The target is a corrinoid adenosyltransferase from Bacteria candidate phyla.

Target sequence: MKTTFYTGVGDKGISNTGKKQFAKDDPIFMLLGSLDECTSWLGLAKVTASGDSKMKRIGNWLLALQEMMFIAQAEVATIAFDYGKYEDKIRKFPFIKENHTHDCEEMIGKIDQELPMLRSFILPGGCELAAQCDIARTIARKAERYAVITTRTVKFSAELLAFLNRLSSALFALGRYANFLKGIAEEHPRY

Starting minibinder: MTVLESVKELAERVEEDPGMTISDVVEELSEILEKHKNDNEDVKEFLEMLSDVNVDIVSSVMSPQQFIAMIRSYFLNVLDEE

Predicted structure:
């Protein structure tokens, strides 16, 4: 019986070398591209944070998120290995665990304790760091959508999906915190 | 030299050489693991798994730097080297 990360759909007529083939437009490539784009924006945000001593805590959290992003990317990339032959060995690669989502929740909770309650929609932006966090947030949401689409052909762990869901919330919180530390008032749409 | 030390050295070469491909990394890693396969069952099993890896998928989704970091993380989890 085939296990997690195996599908029967799309494998028919696959090469006799035993390697899986994916169409270039397979959503898994969009997922991985979005994760890479997101973590690259986290890298830029870290550079921005390093230029301001007030942002040291945000910089440390951005690094922690990048470390989790690497684990997520590595977990998805395990599709390059033959699960039918090597499932027990493949599962020894780093995988997202519940504590990664909990760490995101802890970041959010610590920030929420310092910020005023959000009453309405806020416009993205403010300081440069907040704007960069907002860009990364939208890319994290794009990655989550591609992960959901990809579940039609690849089974992802509940832990990975939970992390991708929480990542965008963490980035929203970081953007708000950056503006708070700079004393920049949040802007709301005018009706 | 231990597996972890050899993989660390390969990772450093990959970081310094933008011309290295996933195929190059697989080849060099295989050479490292061949030297150790009779000393450690986890190494032997990984070498077998690596011989079946879909290089085209890896190349499509990871840089060589990310790939070797993924491999290093695997061995940090499974090897008890000092």
């Amino acid at each position: 019986m085939k296990t997690t990360f195996y599908t029967g759909v799309g494998d028919k007529g696959i090469s006799n070398t035993g390697k899986k083939q994916f169409a270039k437009d397979d959503p898994i490539f969009m997922l991985l591209g979005s994760l890479d784009e997101c973590t690259s924006w986290l890298g830029l945000a870290k550079v921005t944070a390093s230029g301001d001593s007030k942002m040291k805590r945000i910089g440390n959290w951005l690094l922690a998120l990048q470390e989790m992003m690497f684990i997520a990317q590595a977990e998805v990339a395990t599709i390059a290995f033959d699960y039918g032959k090597y499932e027990d060995k493949i599962r020894k690669f780093p995988f997202i665990k519940e504590n990664h989502t909990h760490d995101c929740e802890e970041m959010i909770g610590k920030i929420d304790q310092e910020l005023p309650m959000l009453r309405s929609f806020i416009l993205p932006g403010g300081c440069e760091l907040a704007a960069q966090c907002d860009i990364a947030r939208t890319i994290a949401r794009k990655a989550e959508r591609y992960a959901v689409i990809t579940t039609r052909t690849v089974k992802f762990s509940a832990e990975l999906l939970a992390f991708l869901n929480r990542l965008s919330s963490a980035l929203f919180a970081l953007g708000r915190y950056a503006n708070f530390l700079k004393g920049i008032a949040e802007e709301h749409p005018r009706y | 030299m231990t597996v972890l030390e050899s993989v660390k050295e390969l990772a450093e070469r990959v970081e310094e050489d933008p011309g290295m491909t996933i195929s190059d990394v697989v080849e060099e890693l295989s050479e490292i693991l061949e030297k150790h396969k009779n000393d450690n069952e986890d190494v032997k099993e990984f070498l077998e798994m690596l011989s079946d890896v879909n290089v085209d998928i890896v190349s499509s989704v990871m840089s060589p730097q990310q790939f070797i970091a993924m491999i290093r993380s695997y061995f940090l989890n499974v090897l008890d080297e000092e």

All structures and binding effects described here are computed, and none has been measured.

The first mutant, Y74->D with N77->I, is predicted to bind far worse than the starting design, our initial reference. In the reference, binder Y74 lies against target K92 and F93, and binder N77 hydrogen-bonds to the K92 backbone. Aspartate lacks the ring and isoleucine cannot make that bond, so either could be costly, but the mutant cannot be placed reliably enough to check.

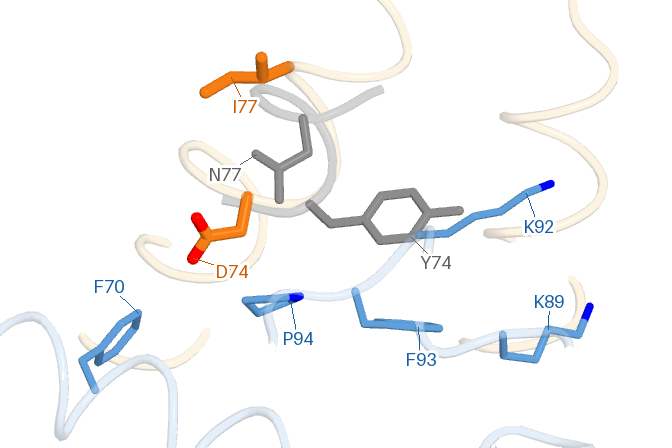
Y74->D and N77->I near target K92 and F93, with old side chains in gray, new ones in orange and target residues in blue. Throughout, dashed lines are the polar contacts of just the one model drawn; the discussion ignores those that don't recur across predictions.

Combining D56->E, V58->I and Y74->F lowers predicted affinity. Binder position 56 stays clear of the target, I58 reaches target A77 and A80, and F74 adds target K89 to its neighbors. Meanwhile, binder Q66 loses its hydrogen bond to target D36. New contacts alone evidently do not ensure a better prediction.

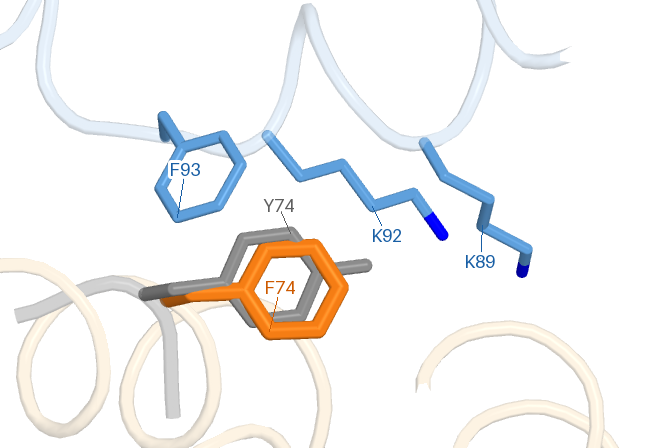
Y74->F beside target K89, K92 and F93.

N54->L with Q66->R underperforms badly in silico. Binder R66 forms a salt bridge with target D36, but L54 loses the backbone hydrogen bond that N54 made with target A80. The binder settles differently, giving up its salt bridges from D42 and D52 to target K92 and K85. One new charge pair apparently cannot offset this rearrangement.

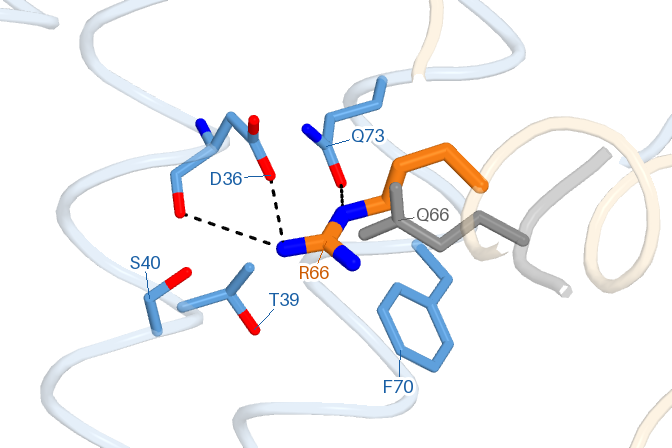
Q66->R with target D36 and Q73.

The mutant carrying V7->I, S60->A and M62->L is expected to enhance affinity and becomes the reference. Its contacts are unchanged: binder position 7 has no lasting ones, A60 rests on target F29, and L62 on target A77. Removing a hydroxyl beside an aromatic ring may help, as may replacing flexible methionine with leucine, but the effects cannot be separated.

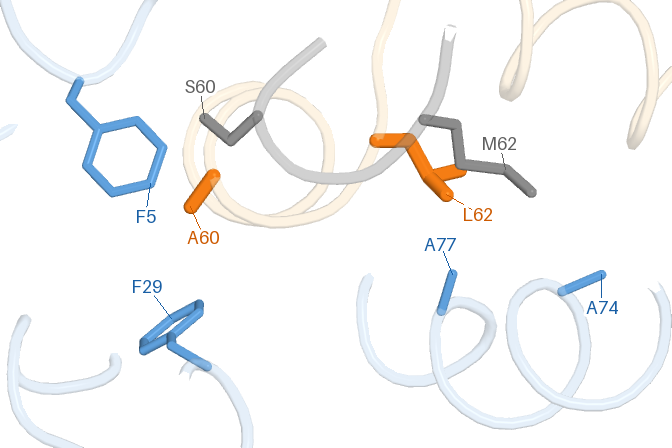
S60->A and M62->L near target F29 and A77.

S51->A with M70->F scores far below this reference. Binder position 51 has no regular partner, whereas M70 fits among target A74, A77, T78 and F93. The new ring meets target F70 and Q73 while abandoning T78 and F93, which suggests that a rigid side chain cannot follow methionine's path.

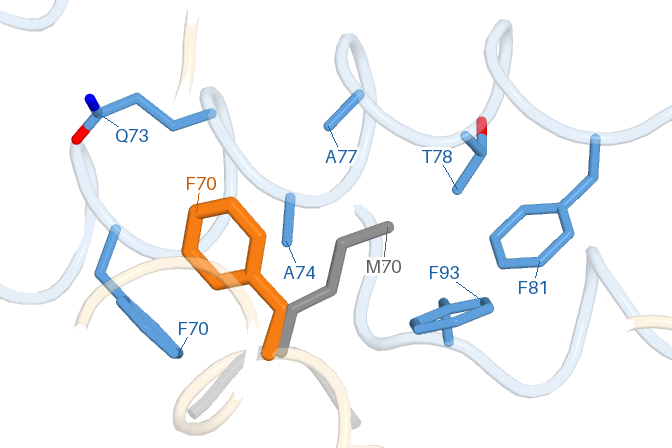
M70->F among target F70, Q73, A74, A77, T78 and F93.

Predicted affinity is also much lower with I71->K and Y74->M. Both original binder residues touch target F93, and the mutant yields no trustworthy arrangement. Placing a charge beside that ring and removing the aromatic side chain at 74 are both plausible causes.

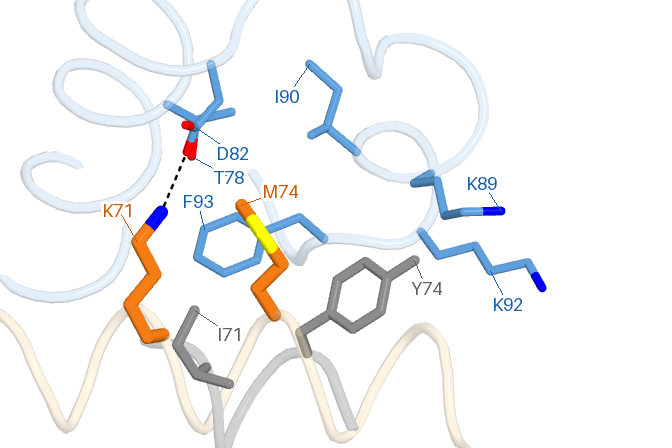
I71->K and Y74->M near target K92 and F93.

Together, A60->L, L62->V and N77->H are predicted to bind worse. Binder L60 still meets target F29, but the shorter V62 only grazes target A77, and H77 loses the hydrogen bond to the target K92 backbone. Insufficient reach at 62 or the missing bond could account for the decline.

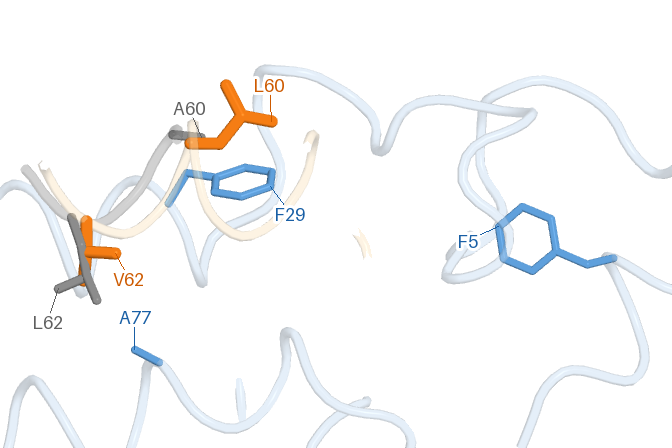
A60->L and L62->V near target F29 and A77.

S51->G paired with Y74->F underperforms the reference in silico. Binder F74 keeps tyrosine's contacts with target K92 and F93, and position 51 still has none, so contacts offer no explanation. Glycine may destabilize the binder's third helix, where it sits.

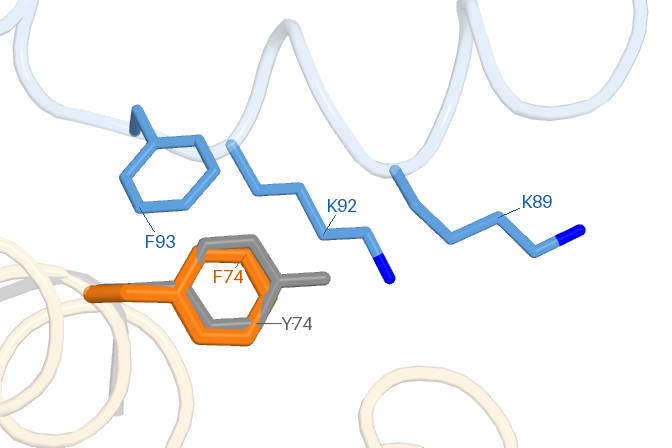
Y74->F alongside target K92 and F93.

P18->H with M70->L is expected to reduce affinity. Binder position 18 lies in a loop with no stable target contact. L70 retains target A74 and F93 and gains P94, but lets go of A77 and T78, while binder Q66 loses its bond to target D36. Branched leucine may fit this space less well than methionine.

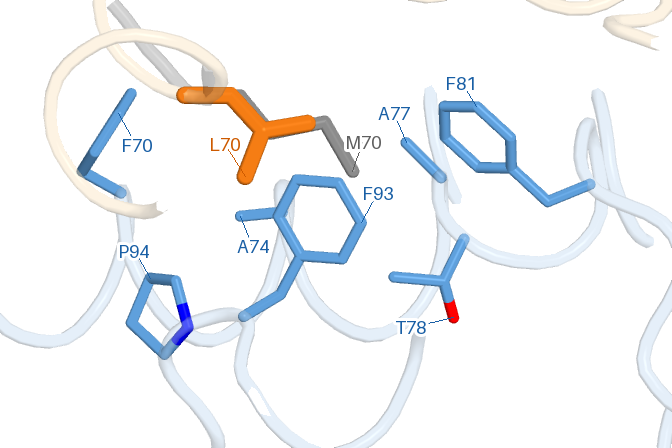
M70->L among target A74, A77, T78, F93 and P94.

When M70->L is combined with S51->I, predicted affinity falls sharply. No dependable complex emerges, so the new contacts are unknown. The larger drop hints that isoleucine, a poorer helix former than leucine or alanine, adds a cost at binder position 51, although serine there has no lasting target contact.

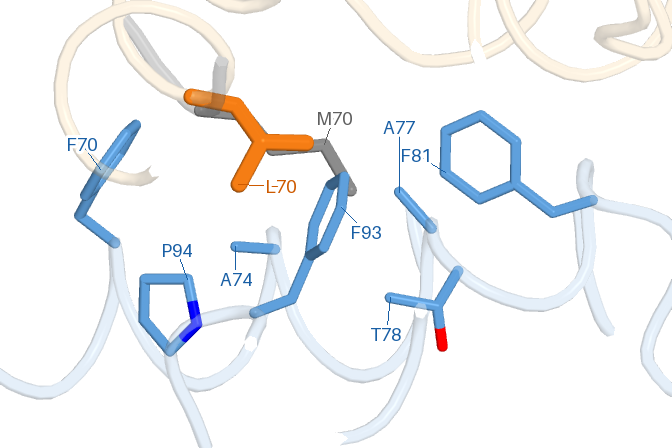
M70->L near target A74, T78 and F93.

The mutant with A60->E, V61->A and L62->M scores about level with the reference, which is kept. The binder repositions: E60 stays against target F29, A61 trades F29 for target A77 while keeping L32, and M62 spreads over target Q73, A74 and A77. These substitutions may each be tolerated, or gains and losses may cancel.

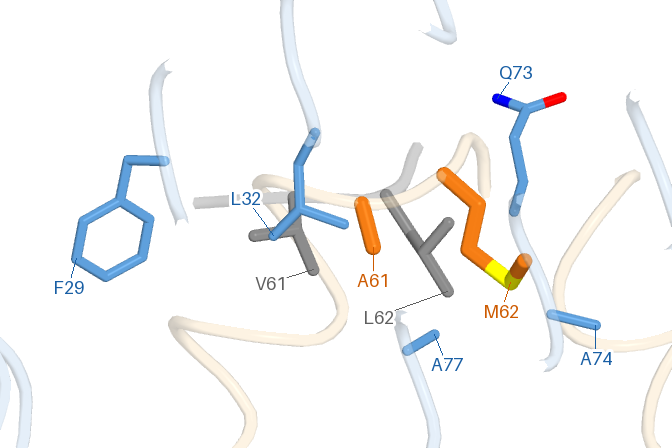
V61->A and L62->M near target F29, L32, Q73, A74 and A77.

S59->E with Y74->F is predicted to bind worse. Binder position 59 engages no target residue consistently, and F74 preserves the contacts with target K92 and F93. The contacts leave this result unexplained.

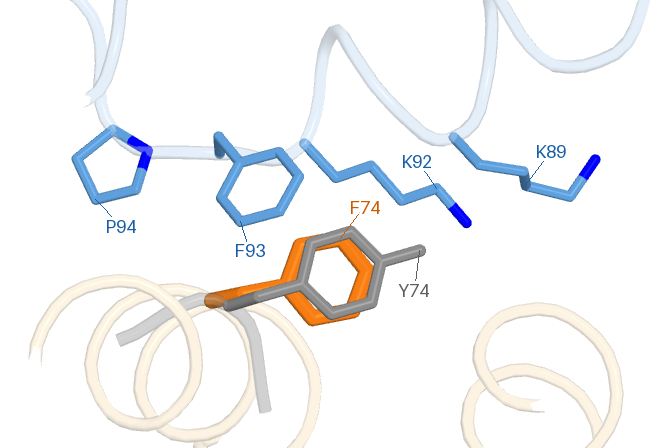
Y74->F next to target K92 and F93.

V61->A with D80->E outperforms the reference in silico and replaces it. Binder position 80 remains out of contact, while A61 again sits against target L32 and A77. Binder I57 now reaches target F29, L62 meets target Q73, and Q66 lies against target F70. The D42 salt bridge to target K92 and the Q66 bond to target D36 disappear, so neither seems essential. A smaller residue at 61 may let the fourth helix nestle closer, though E80 could also contribute.

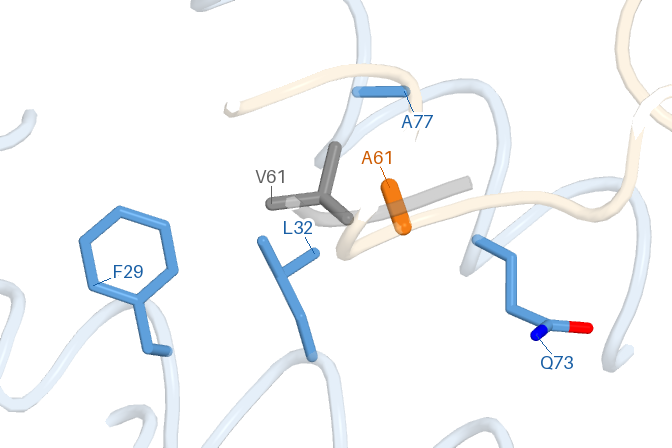
V61->A among target F29, L32, Q73 and A77.

Adding V43->A and S73->I raises predicted affinity, and this mutant becomes the reference. Binder position 43 has no persistent target contact. Where S73 touched only target P94, I73 also covers target F70, plausibly burying nonpolar surface that serine left open. Binder M70 gains target P94 and Y74 gains target K89, while I71 leaves target F93 and D52 loses its hydrogen bond to target Y86. I73 is the likelier contributor, but it is not tested alone.

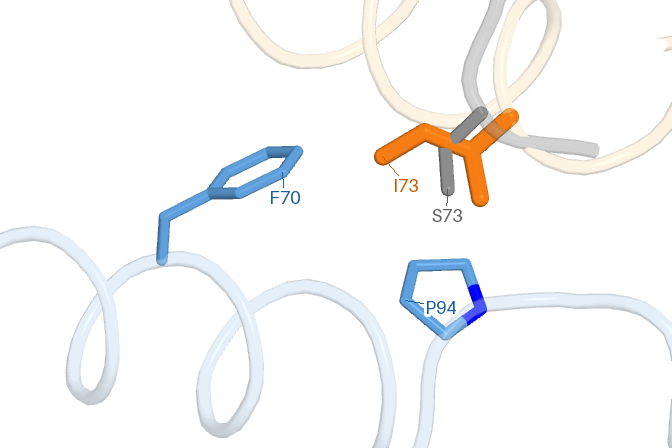
S73->I with target F70 and P94.

F46->Y, V58->L and Q66->E together score far below the reference. Binder Y46 touches target F81 as well as F93, L58 leans on target A80, and E66 stays against target F70. However, binder A60 loses target L32, M70 loses target T78, and A61 loses a backbone hydrogen bond to target Q73. Extra bulk may unseat the binder, and the added hydroxyl and charge may be unwelcome beside aromatic rings.

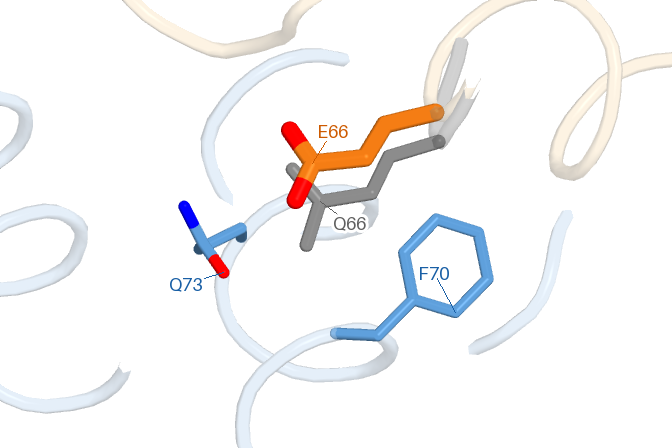
Q66->E near target F70 and Q73.

D39->E with Y74->F leaves predicted affinity essentially unchanged, and the reference stands. Binder position 39 is in a loop without sustained target contact, and F74 matches tyrosine's contacts with target K89, K92 and F93. The hydroxyl seems dispensable here, though its removal never accompanies an improvement.

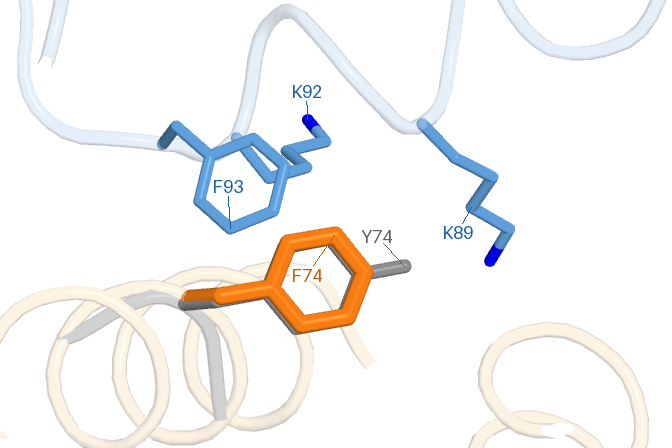
Y74->F with target K89, K92 and F93.

The best design is therefore the mutant that introduces V43->A and S73->I, which also carries V7->I, S60->A, V61->A, M62->L and D80->E. It is predicted to bind far better than the starting design, and its modelled interface is confident.

Final sequence: MTVLESIKELAERVEEDPGMTISDVVEELSEILEKHKNDNEDAKEFLEMLSDVNVDIVSAALSPQQFIAMIRIYFLNVLEEE

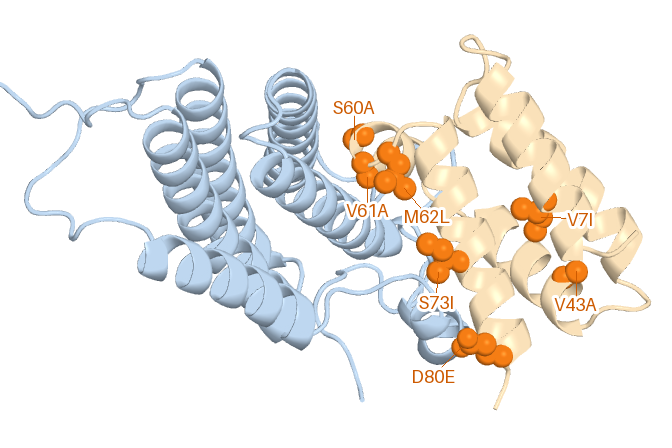
The final complex, with the target in pale blue, the binder in pale orange and side chains that differ from the start as orange spheres.

For this target, the predictions favor a closely fitted, largely nonpolar interface. Near target F29, L32 and A77, they favor alanine at binder positions 60 and 61 and leucine at 62, supported by I57. Around target F70, F93 and P94, they favor flexible methionine at binder position 70, isoleucine at 73 and an aromatic ring at 74, with F46 and M49 also covering target F93. The polar links retained are binder N54 to the target A80 backbone, A61's backbone to target Q73, N77 to the target K92 backbone, and E45 to target K89.

The predictions disfavor mutants with a ring or branch at binder position 70, a charge at 66 or 71, a nonaromatic residue at 74, or a replacement for N54 or N77. Because every substitution is tested alongside others, these preferences remain inferences from combinations.